The target is a 14-3-3 domain-containing protein from Pentapetalae, a large group of flowering plants. The site is a broad, helical surface where hydrophobic side chains such as Ile19, Phe39 and Leu138 mix with polar and charged ones such as Lys42, Asp46 and Asn95.

Here is the target: MKDYRSKVEAELSSVCSGILKLLDEHLIPAAAGSESKVFYMKMKGDYHRYMAEFKSGEERKGAAEDTMVAYKAAQDIAAADMAPTHPIRLGLALNFSVFYYEILSSSDKACNVAKQAFEEAIAELDTLGEESYKDSTLIMQLLRDNLTLWTSDMQVTYSPSPLFLLLLSKVI

And here is the starting design, a 71-residue minibinder that meets it with two helices: RRRRRRDDDDDEEKLIKLYFKQDNEENKERRRIRARRRARGDDDDDDDEDELEALLGRLIFMKMTLEFFIQ

Predicted structure:
């Protein structure tokens, strides 16, 4: 068990480093628009977060710091250039909130990120694109589900809008 | 075997859709694992198996992503 886990972790570290190198050297520099740039910067944050999941000590701390830098940079571009209902912007918020909860053990910040993203998207449901509304609605459901799970210890009730429920029923 | 700019845009769209689907599935799986742990009362015996399962799933998706880029 312990020896096998170490082999899995070593392979994870190797593959993760390879993907991060591709992102840093090729994908991010070549990104022509805000959508591609946000996507690849989110992906960079995701892979640093994956490193943090099994690392400890200084390596975990370094991976967490790199995660934060990447997600904040992606968030700034997404907030400036993308509608709150855009699936990449919503997916970034989802993963950023998971980072706060799982890696930084900060349920308050995790809930604030997820709640803000969900409420901003609810307020602008008319910005949903025909090609992506199913993806956006699904991610909004994931945000709501996490909020419900994370706030169950705090007895917080979260009621979705009737329009959101209608849209969700069309996905299912 | 020469790739044009239009072909590069098609590959990027494909990568975005693949990664997006993978990311959503991992978020669903993380919630399922947490729900299972809550039902069991946070017993330690199953936590190690859940962690290893999650790591292996992560590795599989990372390898798929890397293979996409190498091609």
């Amino acid at each position: 068990m312990k020896d096998y886990r170490s082999k899995v972790e070593a392979e994870l570290s190797s593959v993760c480093s390879g993907i991060l190198k591709l992102l840093d050297e090729h994908l991010i520099p070549a990104a022509a628009g805000s959508e591609s740039k946000v996507f690849y910067m989110k992906m960079k944050g995701d892979y640093h977060r994956y490193m943090a999941e099994f690392k400890s000590g200084e390596e975990r701390k370094g991976a967490a710091e790199d995660t934060m830098v990447a997600y904040k940079a992606a968030q700034d571009i997404a907030a400036a250039d993308m509608a709150p209902t855009h699936p990449i912007r919503l997916g970034l918020a989802l993963n950023f909130s998971v980072f706060y909860y799982e890696i930084l053990s900060s349920s308050d910040k995790a809930c604030n990120v997820a709640k803000q993203a969900f409420e901003e998207a609810i307020a602008e449901l008319d910005t949903l694109g025909e090609e992506s509304y199913k993806d956006s609605t699904l991610i909004m459901q994931l945000l709501r589900d996490n909020l419900t799970l994370w706030t169950s210890d705090m007895q917080v009730t979260y009621s979705p809008s009737p329009l959101f429920l209608l849209l969700l029923s069309k996905v299912i | 075997r020469r790739r044009r700019r239009r072909d590069d845009d098609d590959d990027e769209e494909k990568l975005i859709k693949l990664y997006f689907k993978q990311d959503n599935e991992e978020n669903k799986e993380r919630r399922r694992i947490r729900a299972r742990r809550r039902a069991r009362g946070d017993d330690d015996d199953d936590d190690d198996e859940d962690e290893l399962e999650a790591l292996l799933g992560r590795l599989i998706f990372m390898k798929m992503t890397l293979e996409f880029f190498i091609q």

Nothing here rests on measurement; every structure and outcome is computed. Changes are always in the binder, and the residues they contact are always the target's.

We begin with I16A, R58Y and M62L. Binder Ile16 rests on Phe39, Arg58 pairs with Glu53, and Met62 nestles among Leu12, Cys16, Ile19, Tyr47 and Tyr50. Predicted affinity is severely compromised. The variant finds no reliable placement, so its contacts cannot tell us why. We keep the starting design.

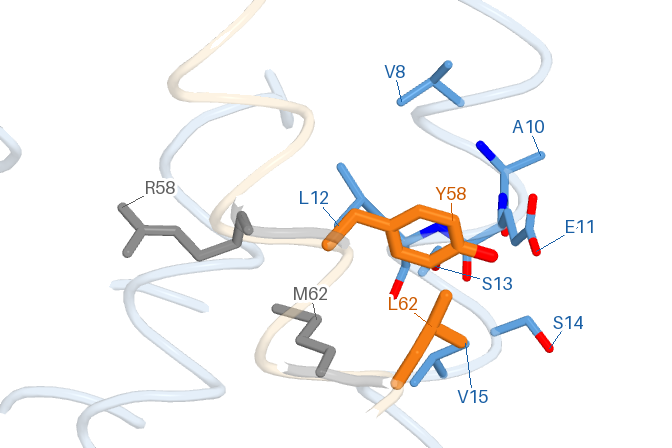
M62L and R58Y, overlaid on the earlier pose near target Glu11, Leu12 and Val15, with old side chains gray, new ones orange and target residues blue. Each close-up shows one of several predicted models, with close polar atoms joined by dashes; some don't hold up in repeat predictions, and the text doesn't count them.

Next come N24V and I60A. Binder Asn24 lies against Leu142, while Ile60 has no lasting contact. What this pair does, basically, is boost predicted binding a great deal. Val24 touches both Leu138 and Leu142, and Ala60 stays clear. A greasy side chain plausibly suits those leucines better than an amide, though the changes are not separated. Both carry forward.

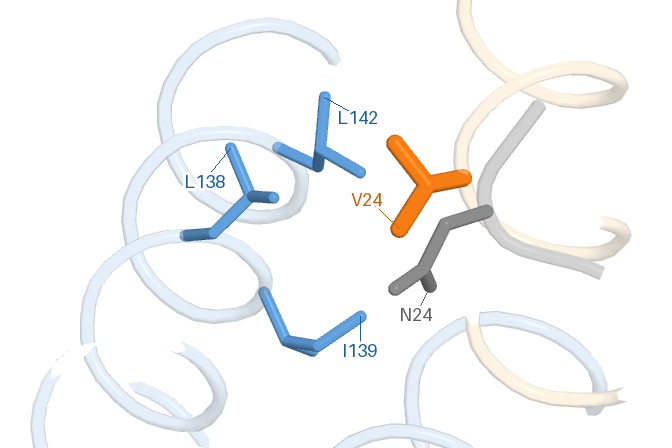
N24V beside target Leu138, Ile139 and Leu142.

Round three tries Y19Q, R30F and F61Y. Binder Tyr19 lies across Phe39, Met43 and Tyr47 and hydrogen-bonds to Asp46; Arg30 pairs with Glu53 and Glu102; Phe61 grazes Tyr47. The variant is predicted to be on par with the best design so far, which stays. Gln19 covers less surface but bonds to Asp46 and Tyr50, perhaps compensating. Phe30 gives up the salt bridges, and Tyr61 makes no stable contact.

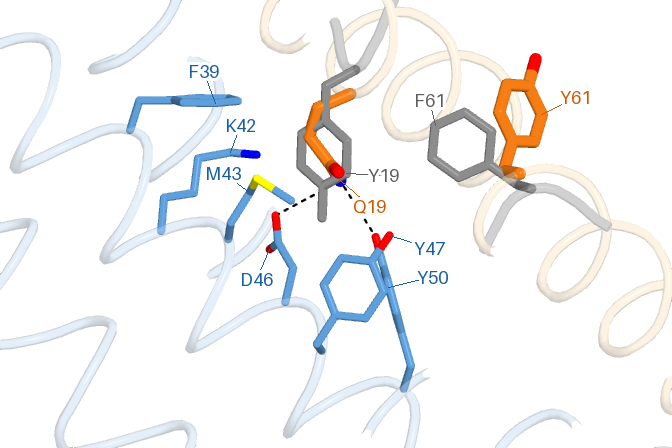
Y19Q and F61Y near target Phe39, Asp46, Tyr47 and Tyr50.

Now take D23P and L55Y. Binder Asp23 forms a salt bridge with Lys42 and a hydrogen bond with Asn95, and Leu55 touches Leu12 and Phe54. Modelled with the target, this seems a much weaker binder, and we drop it. Tyr55 keeps its neighbours and adds Glu9, but Pro23 loses both polar links. Proline also tends to disrupt helices, making it the likelier culprit.

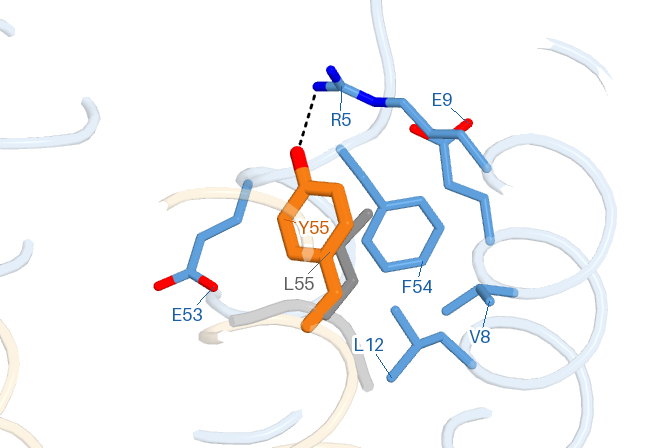
L55Y among target Glu9, Leu12 and Phe54.

Round five combines E12S and D23Q. Binder Glu12 hydrogen-bonds to Ser36 and Tyr40, and Asp23 holds Lys42 and Asn95. We would label this pair strongly affinity-reducing, by prediction, and it goes no further. Ser12 appears too short to reach, and neutral Gln23 only brushes its partners. Either loss could be responsible.

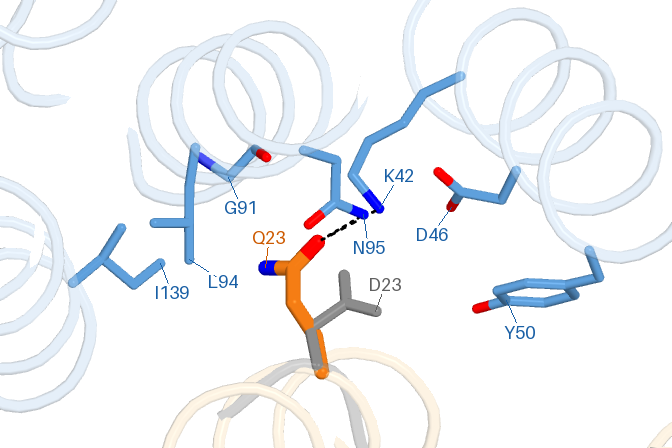
D23Q near target Lys42, Asp46 and Asn95.

Then we have Y19F and F20I. Binder Tyr19 offers its hydroxyl to Asp46, and Phe20 covers Asp135, Leu138 and Ile139. Predicted affinity is essentially unaltered, so we take neither. Phe19 still lies on Phe39 and Met43, while Ile20 meets Pro87 and Asp135. The bond to Asp46 looks dispensable, although a new salt bridge from binder Lys17 to Asp135 may mask a cost.

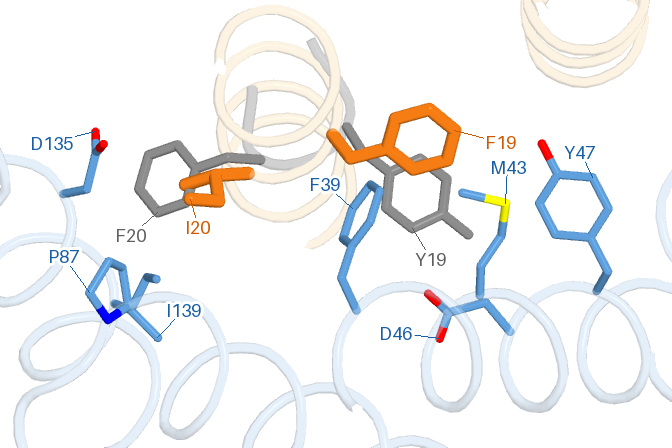
Y19F and F20I with target Phe39, Met43, Pro87 and Asp135.

Round seven brings F20M, E26D and L52I. Binder Phe20 sits by Leu138 and Ile139, Glu26 skims Tyr50, and Leu52 meets Tyr4 and Arg5. What these do, basically, is leave predicted binding as it was, and we keep none. Met20 turns toward Phe39, Lys42 and Ile88, Asp26 still skims Tyr50, and Ile52 adds Met1. Position 20 seems to accept several hydrophobic shapes.

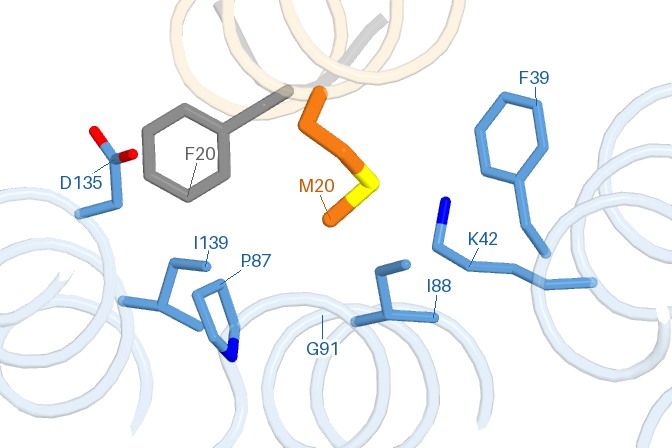
F20M among target Phe39, Lys42, Ile88 and Ile139.

On the second helix, we try M62Q and K63L. Binder Met62 occupies its patch around Ile19 and Tyr47, and Lys63 pairs with Glu11. The prediction is a tighter binder than the best design so far. Gln62 hydrogen-bonds to Tyr47, while Leu63 settles on Val15 and Ile19. The two may trade jobs, with leucine covering hydrophobic surface and glutamine satisfying a hydroxyl. Both carry forward.

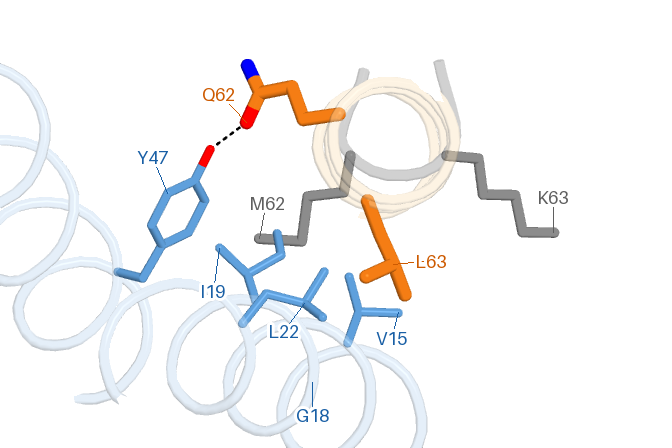
M62Q and K63L near target Val15, Ile19 and Tyr47, with the old binder overlaid on the new pose.

Round nine makes I16M, N27H and L59S. Binder Ile16 touches Phe39, Asn27 touches Leu94, and Leu59 lies on Tyr47 and Tyr50. In the modelled complex, this seems a stronger binder. Met16 extends to Glu35 and Ser36, His27 spans Leu94 and Val98 and hydrogen-bonds to Asn95, and Ser59 retains only Tyr47. The wider reach at 16 and 27 may explain the gain. We adopt all three.

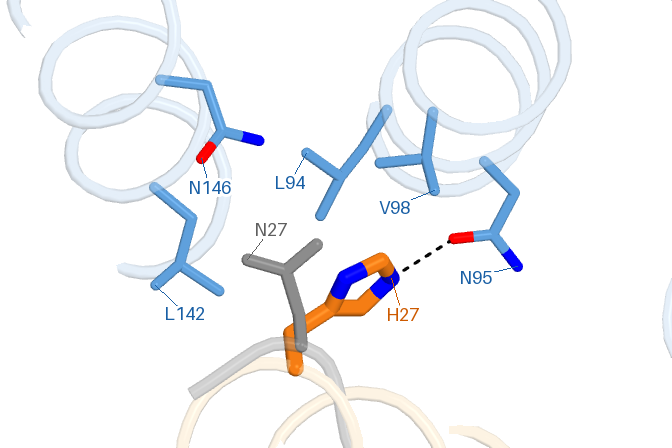
N27H beside target Leu94, Asn95 and Val98.

Next are K17R and D48V. Binder Lys17 has no persistent partner, and Asp48 just grazes Arg5. The predicted label is strongly affinity-reducing, and we set the pair aside. The binder sits differently, with Arg17 at Leu142 and Asn146, and Val48 on His26 and Leu27. These new contacts apparently cannot replace the earlier arrangement.

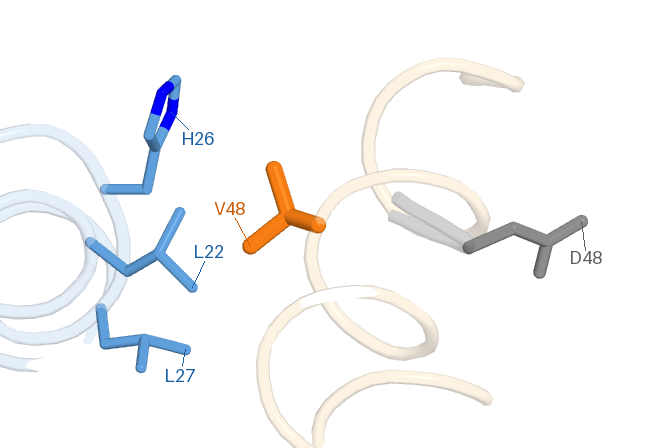
D48V near target Leu22, His26 and Leu27, with the old binder overlaid on the new pose.

Round eleven pairs K17R with D23E. Binder Lys17 is still free, and Asp23 still engages Lys42 and Asn95. Predicted affinity is about the same, so nothing is adopted. Glu23 preserves both links, which suggests, alongside the proline and glutamine variants, that negative charge matters here. Arg17 merely brushes Asp135, and its apparent harmlessness points toward D48V, or the combination, in the previous round.

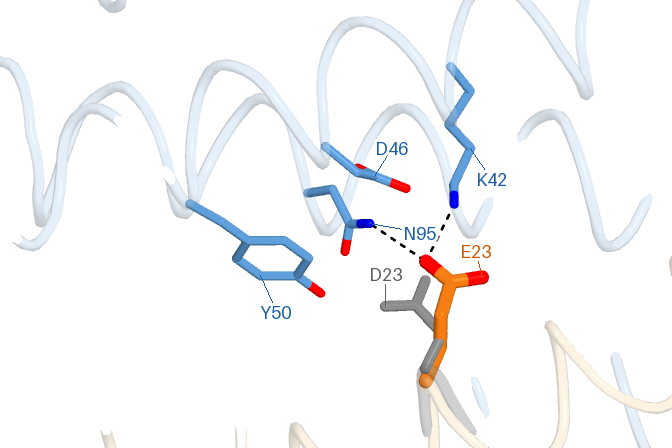
D23E with target Lys42, Asp46 and Asn95.

Now consider E12T, E26F and L52Y. Binder Glu12 bonds to Ser36 and Tyr40, Glu26 bonds to Tyr50, and Leu52 touches Arg5 and Phe54. Basically, these cut predicted binding sharply, and we discard them. The binder shifts: Thr12 and Phe26 lose the hydrogen bonds, and Tyr52 keeps only Arg5. Shortening position 12 has again accompanied a large drop, though never as a lone change.

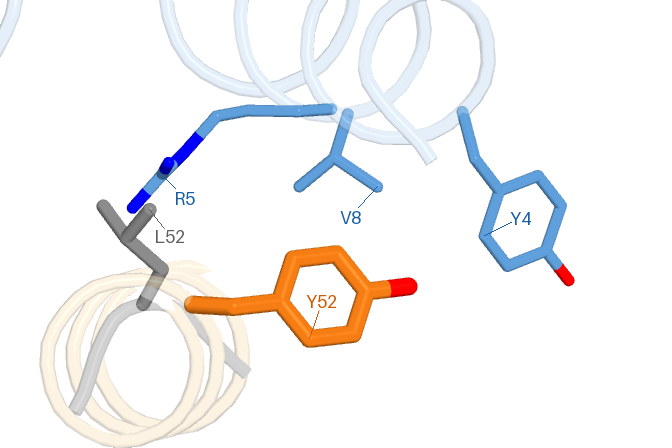
L52Y near target Tyr4, Arg5 and Val8, with the old binder overlaid on the new pose.

Round thirteen tries L15F, R38P and L56F. Binder Leu15 lies on Phe39 and Tyr40, Arg38 skims Leu149, and Leu56 meets Glu11 and Leu12. The variant is predicted to bind more loosely than the best design so far, which stands. Phe15 swaps Tyr40 for Met43, Phe56 adds Val15, and Pro38 loses touch. Binder Glu12 and Met16 also let go of Ser36, so the ring at 15 may unsettle them, or proline may strain the helix.

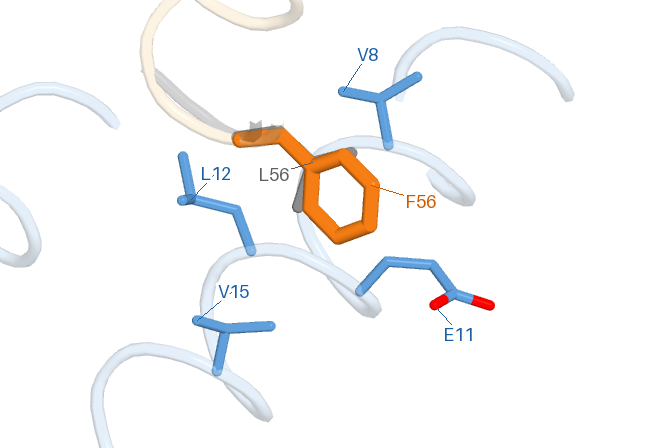
L56F beside target Glu11, Leu12 and Val15.

Then come M16I, R34G and L66I. Binder Met16 spans Glu35, Ser36 and Phe39; Arg34 pairs with Glu102; Leu66 touches Ile19, Leu27 and Met43. Modelled in complex, this looks like a weaker binder, and we pass on it. Ile16 retains only Phe39, Gly34 forfeits the salt bridge, and Ile66 sits on Val15 and Ile19. Any of these could contribute, as could glycine's tendency to loosen helices.

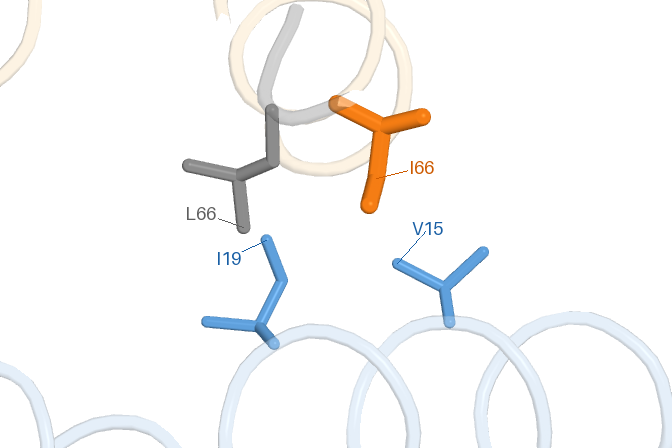
L66I by target Val15 and Ile19, with the old binder overlaid on the new pose.

Round fifteen combines M16I, Q62M and I70L. Binder Met16 lies around Phe39, Gln62 on Ile19 and Tyr47, and Ile70 on Leu22, His26 and Leu27. The predicted label is strongly affinity-reducing, so these are dropped. No trustworthy pose emerges to explain it. Ile16 and Met62 both worked in earlier models, which casts some suspicion on I70L or the new combination.

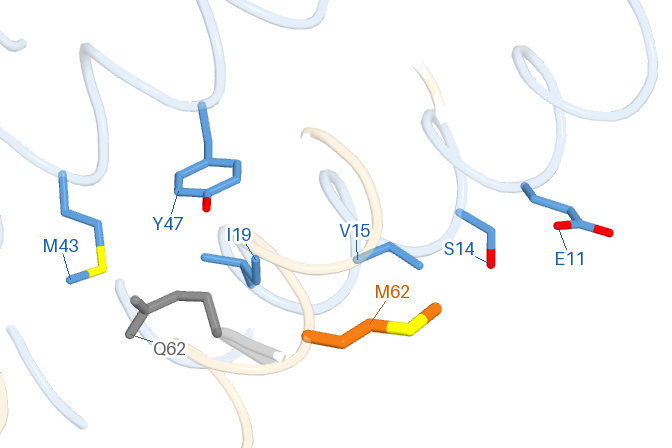
Q62M near target Val15, Ile19 and Tyr47, with the variant overlaid on the earlier pose.

We turn to L55F, S59A and E67D. Binder Leu55 touches Leu12 and Tyr50, Ser59 touches Tyr47, and Glu67 grazes Leu22. Predicted affinity is compromised, and we keep none of them. Phe55 and Asp67 retain the same neighbours, while Ala59 makes only glancing contacts. A looser fit against Tyr47 may matter, but the contacts explain little.

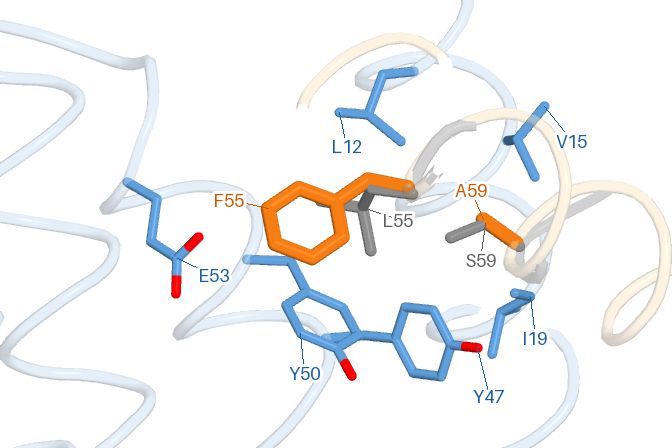
L55F and S59A among target Leu12, Tyr47 and Tyr50.

The best design overall is therefore the one from round nine, carrying I16M, N24V, N27H, L59S, I60A, M62Q and K63L. It is predicted to bind far better than the start, with a confidently modelled interface.

Its sequence is: RRRRRRDDDDDEEKLMKLYFKQDVEEHKERRRIRARRRARGDDDDDDDEDELEALLGRSAFQLMTLEFFIQ

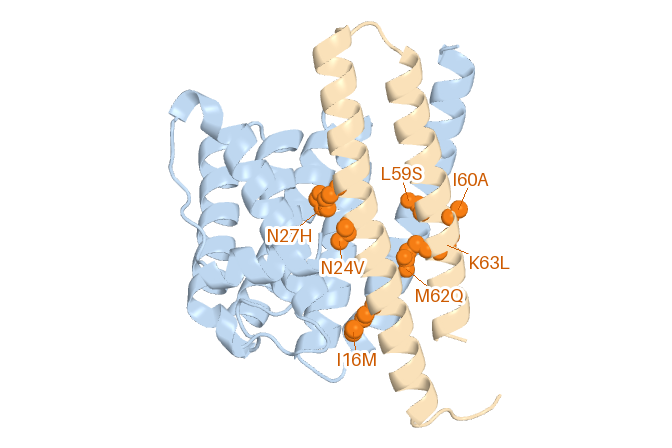
The final complex, with the target pale blue, the binder pale orange and side chains that differ from the start as orange spheres.

So what does this target want, bearing in mind that the changes always came in groups? On the binder's first helix, the predictions favor an acid at 23 for Lys42 and Asn95, and glutamate at 12 to reach Ser36 and Tyr40. They favor hydrophobic side chains at 15 and 16 against Phe39, valine at 24 by Leu138, and histidine at 27 by Leu94, Asn95 and Val98. Positions 19 and 20 allow more variety.

On the second helix, they favor aliphatic side chains at 55, 56, 63, 66 and 70, following the target from Leu12 through Ile19 to Leu27, with polar Ser59 and Gln62 facing Tyr47. They argue against shortening 12, neutralizing 23, replacing Asp48 with valine, putting proline or glycine in the first helix, and swapping the interface leucines for aromatic rings.